Designing an antibody against a virion structural protein

How does an antibody grip a surface that offers little to hold? This site on a virion structural protein consists largely of glycine, alanine, threonine and proline, so a binder must work mainly with small side chains and exposed backbone. All structures and binding effects described here are inferred by computation, not observed in experiments.

Target: MSLTYSEMIRGQLLTATPTSYYSAPTNASASIQAVTANNPTGAAVVVDLYKVPSGSAADGTTKIASRTVPAGTTVTLFDALNHKLQSGTALFAAGNGCGLNVSGVEYIPE

Starting antibody Fv: VH: QVQLVQSGAEVKKPGASVKVSCKAFGYTFTDDTIHWVRQAPGQGLEWVGWIYPEEGITRYAQKFQGRVTMTRDTSISTAYMELSRLRSDDTAVYYCARERLGGDSLFDSWGQGTMVTVSS VL: DIQMTQSPSSVSASVGDRVTIACQASQYINDYLNWYQQRPGKAPQLLIYKASSLESGVPSRFSGSGSGTDFTLTINSLQPEDFATYYCQQLFSASLTFGGGTKLEIK

Numbering is sequential along each chain. Antibody residues are marked VH or VL, and unmarked residues belong to the target.

What follows from L to T at VH position 101 and L to Y at VH 106, where the first leucine rests on V46 and T68 and the second on A43? The variant is a poorer predicted binder than the start, with no reliable pose. Either substitution may disturb the nonpolar packing.

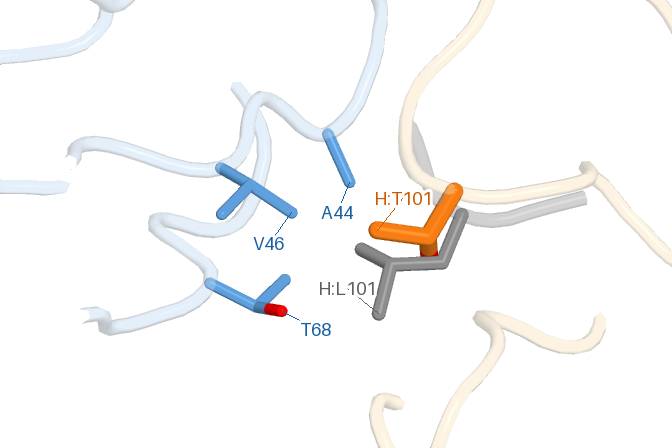
L to T at VH 101 beside A44, V46 and T68, with the old side chain gray, the new orange and the target blue. In every panel, a dashed line is a polar contact in that particular model; only those that persist from model to model count as bonds in the text.

How about L to D at that same VH position 101, with A to V at VL 94, which grazes P40 through G42, A71 and G72? This too is a poorer predicted binder, and its placement is uncertain. Burying a charge against V46 could be costly.

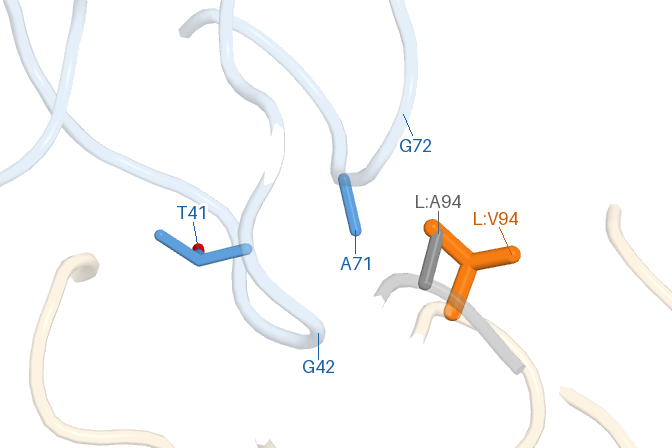
A to V at VL 94, near T41, G42, A71 and G72.

What if L to V at VH 101 accompanies D to E at VH 104, which has no stable contact? The pair gives a better predicted binder and becomes the current lead. VH V101 keeps T68 and trades V46 for A44, while VH E104 stays unengaged. A shorter nonpolar side chain may fit more closely, though neither substitution is tested alone.

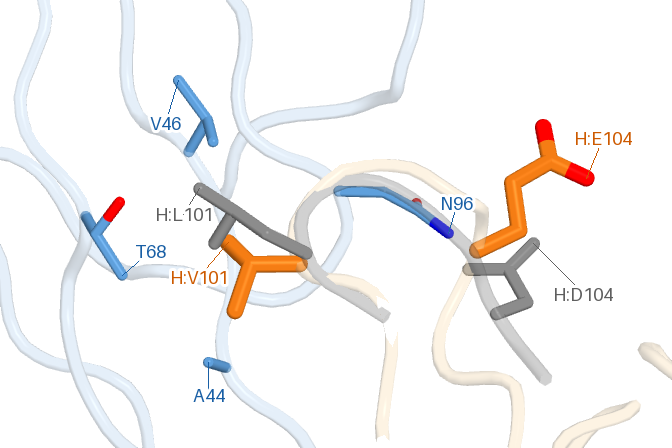
L to V at VH 101 and D to E at VH 104, with A44, V46, T68 and N96.

VL N30 has no lasting contact, VL Y32 lies against T41, and VL F92 brushes P40 through G42. What comes of N to G, Y to W and F to V at these positions, plus V to L at VH 101? The result is a poorer predicted binder than the current lead. The antibody shifts pose, setting VL W32 against S29, A30, K84 and Y107, which suggests a weakened fit at the original site.

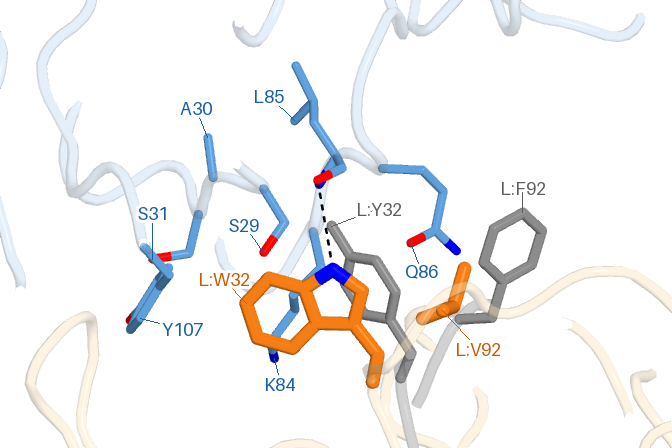
Y to W at VL 32 and F to V at VL 92 near S29, A30, K84 and Y107, with the old binder overlaid on the new pose.

VH E99 touches A43 and A44 and hydrogen-bonds to the A44 backbone. How does E to Q there fare with Y to W at VL 32, F to D at VL 92 and A to D at VL 94, all beside T41? It is a far poorer predicted binder, lacking a dependable pose. The new aspartates may find no compensating charge on this loop.

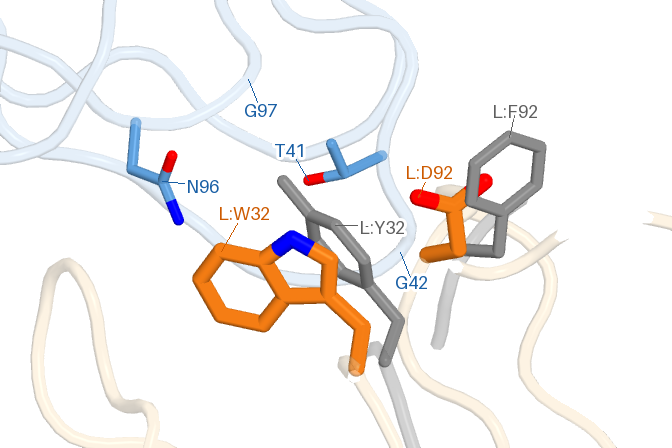
Y to W at VL 32 and F to D at VL 92, overlaid on the earlier pose near T41, G42, N96 and G97.

VL S93 shares a backbone hydrogen bond with G42, and VL L96 presses against that glycine. What do S to Q at VL 93 and L to N at VL 96 produce? A far poorer predicted binder emerges, with no settled placement. Polar asparagine is plausibly a worse cover for glycine than leucine is.

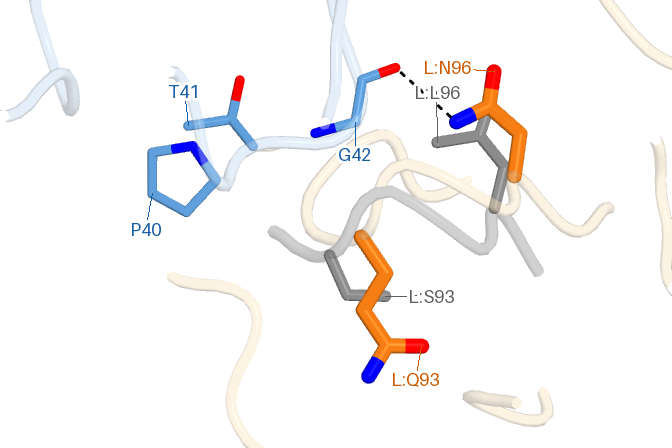
S to Q at VL 93 and L to N at VL 96, beside P40, T41 and G42.

What about T to I at VH 33, which only skims A44, and R to Y at VH 100, which holds no contact? This better predicted binder becomes the current lead. VH I33 now sits against A44 and VH W50 gains T73, while VH Y100 remains unengaged. Isoleucine probably suits the alanine methyl group, though the tyrosine may contribute indirectly.

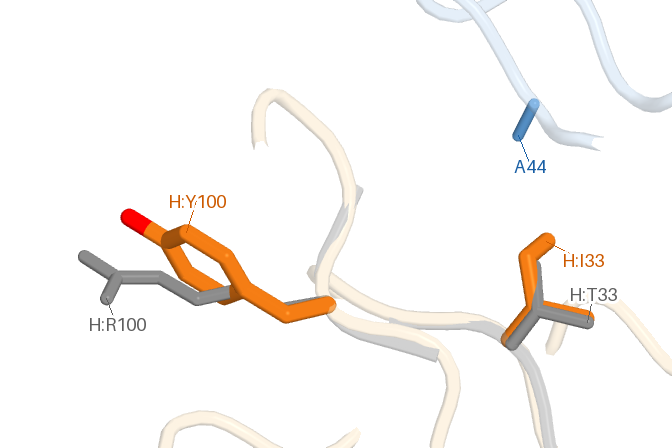
T to I at VH 33 and R to Y at VH 100, with A44.

VH W50 covers P70, A71 and T73, VH Y52 covers T68 and P70, and VL A94 now meets A71. What happens with W to I, Y to H and A to H there, plus E to I at VH 99, the partner of the A44 backbone? The variant is a far poorer predicted binder and cannot be placed reliably. Lost aromatic surface, a lost hydrogen bond and crowding could each contribute.

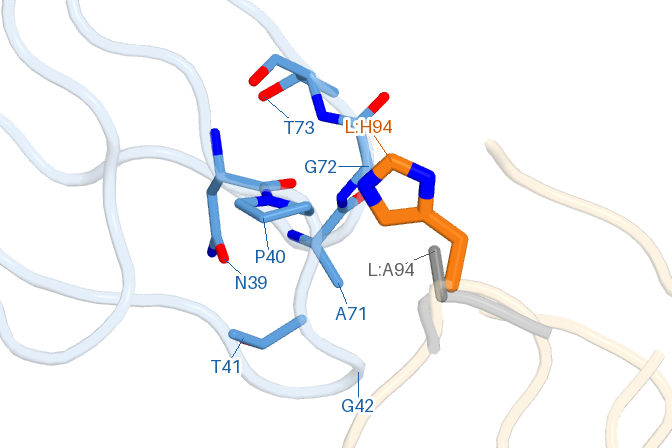
A to H at VL 94, overlaid on the earlier pose near P40, G42, A71 and G72.

Suppose Y to F at VH 52, over T68 and P70, joins F to V at VL 92, S to F at VL 93 and A to D at VL 94, along G42 and A71. What results? Again it is a far poorer predicted binder without a clear pose. Aspartate may be ill suited to A71, but the substitutions cannot be separated.

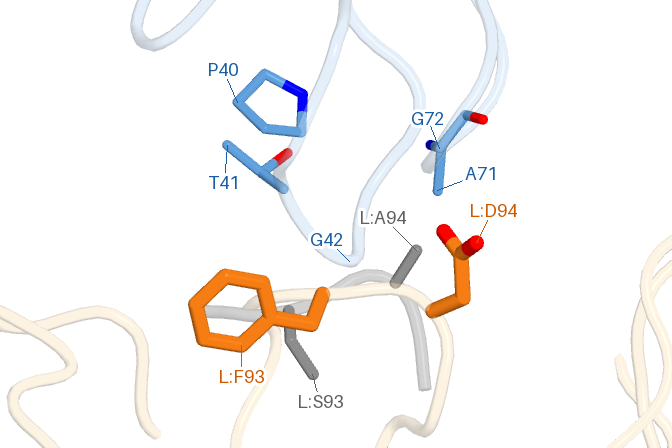
A to D at VL 94 and S to F at VL 93, overlaid on the earlier pose near T41, G42 and A71.

VH L106 touches A43, VL L91 lies on G42 and bonds to its backbone, VL Y32 meets T41, and VL N30 is unengaged. What is the effect of L to G at VH 106, L to Y at VL 91, Y to R at VL 32 and N to D at VL 30? Together they make a better predicted binder, now the current lead. VL Y91 keeps the G42 contacts and reaches A43, perhaps using room vacated at VH 106. VL R32 still meets T41, while VH G106 and VL D30 have no stable partners. Elsewhere, VH G102 gains a backbone hydrogen bond with A44, and VH E104 hydrogen-bonds to N96.

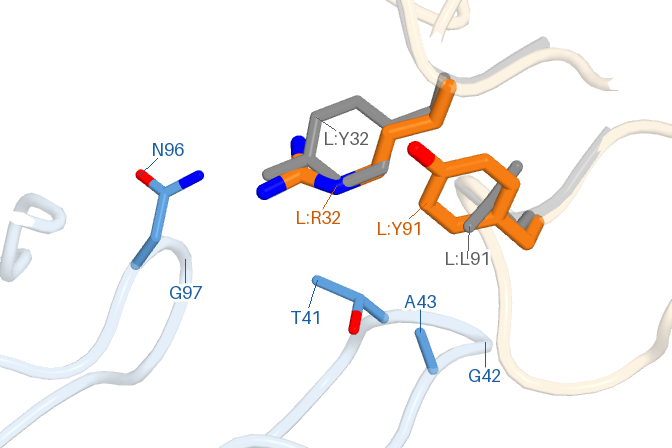
L to Y at VL 91 and Y to R at VL 32, with T41, G42, A43 and N96.

How do V to L at VH 101, E to P at VH 104, Y to L at VL 91 and L to I at VL 96 fare, given that these positions contact G42 through A44, T68 and N96? They yield a far poorer predicted binder. VH L101 and VL I96 preserve their packing, but VH P104 loses N96 and VL L91 loses A43. The VH G102 bond and the VL A94 contact also go, possibly because proline reshapes the VH loop.

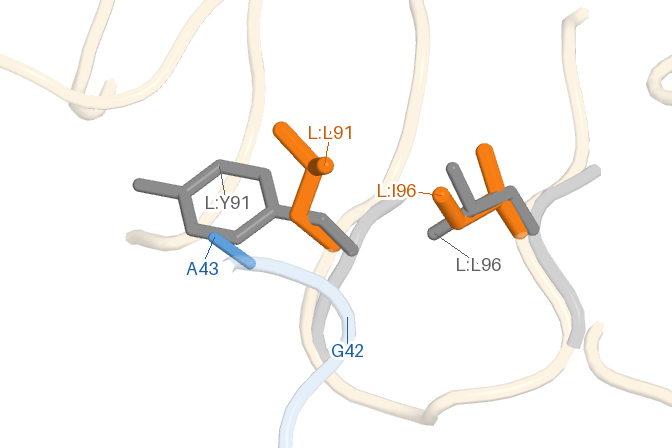
Y to L at VL 91 and L to I at VL 96, beside G42 and A43.

What of E to L at VH 99 and S to T at VL 93, which hydrogen-bond to A44 and G42 respectively? This is a poorer predicted binder. VL T93 retains its bond and VH L99 still touches A43, but the A44 bonds from VH 99 and VH G102 disappear. Leucine's side chain cannot hydrogen-bond, which is the likely cause.

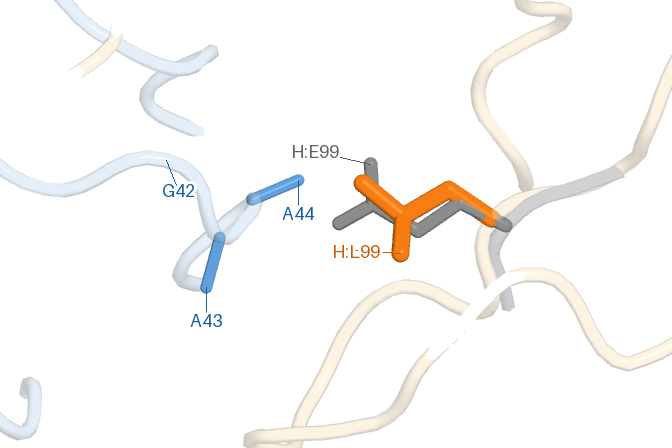
E to L at VH 99, with G42, A43 and A44.

VH R59 hydrogen-bonds to the G72 backbone. What follows R to K there, alongside E to G at VH 99, R to H at VL 32 and Y to R at VL 91, which line T41 through A44? The outcome is a far poorer predicted binder with no trustworthy pose, perhaps because several anchors change at once.

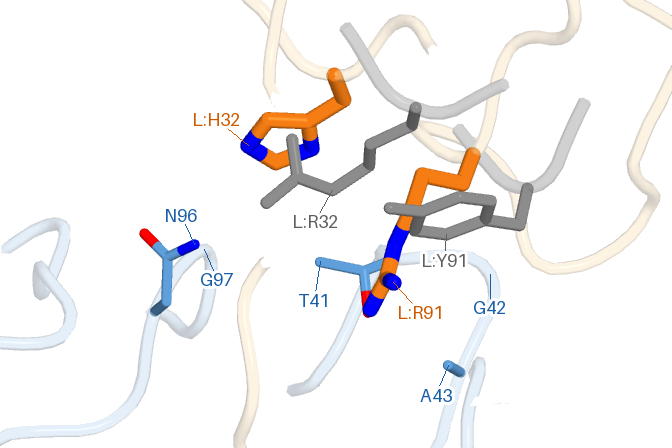
Y to R at VL 91 and R to H at VL 32, near T41, G42, A43 and N96.

What does E to Q at VH 99, bonded to A44, do when paired only with F to D at VL 92, which brushes P40 through G42? It gives a poorer predicted binder. VL D92 keeps its light touch and VH Q99 keeps A43, but the A44 hydrogen bonds and the VL A94 contact vanish. The resemblance to the leucine variant suggests that the carboxylate itself matters.

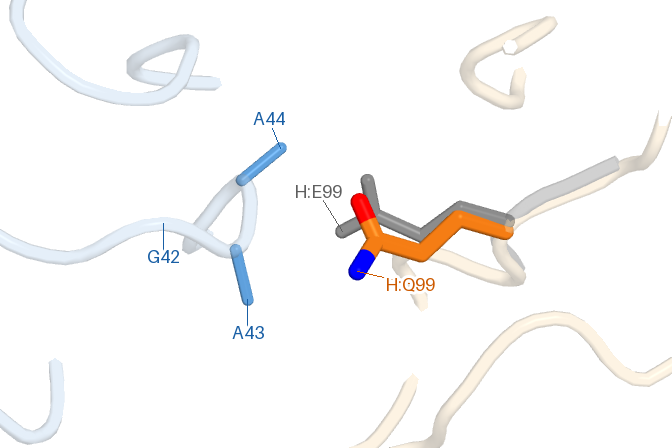
E to Q at VH 99, beside G42, A43 and A44.

What comes of V to L at VH 101, against A44 and T68, with Y to G at VL 91, against G42 and A43? A far poorer predicted binder results, its pose unresolved. Removing the ring probably leaves the target loop uncovered, though the leucine may also contribute.

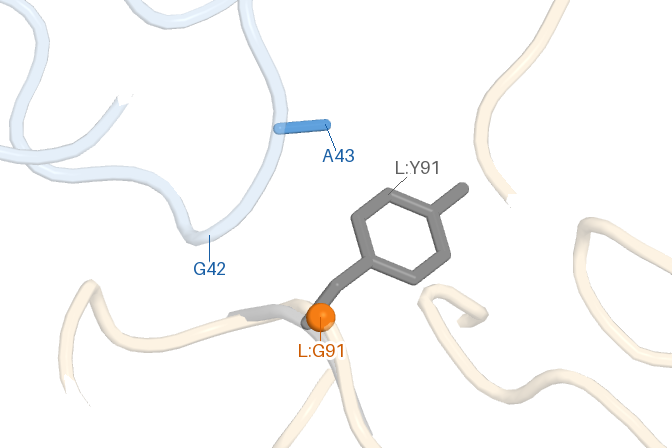
Y to G at VL 91, with G42 and A43.

The best design overall is the current lead, a far better predicted binder than the start, with a confidently modelled interface. It carries VH I33, Y100, V101, E104 and G106, and VL D30, R32 and Y91.

Final design: VH: QVQLVQSGAEVKKPGASVKVSCKAFGYTFTDDIIHWVRQAPGQGLEWVGWIYPEEGITRYAQKFQGRVTMTRDTSISTAYMELSRLRSDDTAVYYCAREYVGGESGFDSWGQGTMVTVSS VL: DIQMTQSPSSVSASVGDRVTIACQASQYIDDRLNWYQQRPGKAPQLLIYKASSLESGVPSRFSGSGSGTDFTLTINSLQPEDFATYYCQQYFSASLTFGGGTKLEIK

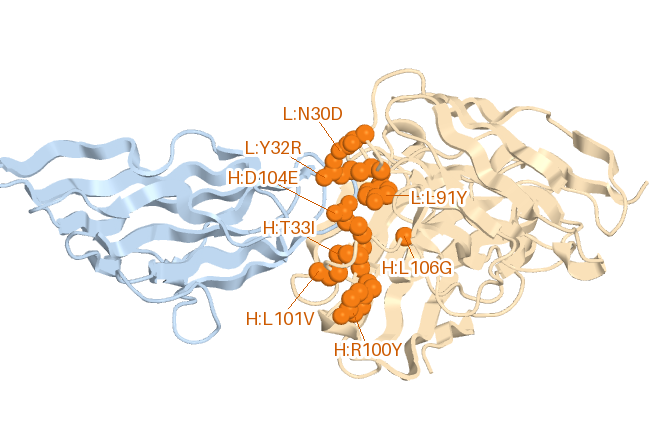
The final complex, with the target pale blue, the binder pale orange and the substituted side chains as orange spheres.

The predictions favor enclosing the T41 through A44 loop with close packing and hydrogen bonds to its backbone. That means glutamate at VH 99, branched nonpolar residues at VH 33 and VH 101, tyrosine at VL 91 paired with glycine at VH 106, and leucine at VL 96. Aromatic VH W50 and VH Y52 cover P70, and small VL A94 fits against A71, while VH E55 forms a salt bridge with R67, VH R59 bonds to G72 and VH E104 to N96. The predictions disfavor replacing VH E99, shrinking VL Y91, or adding bulk or charge at VL 94, although each preference is inferred from substitutions made in combination.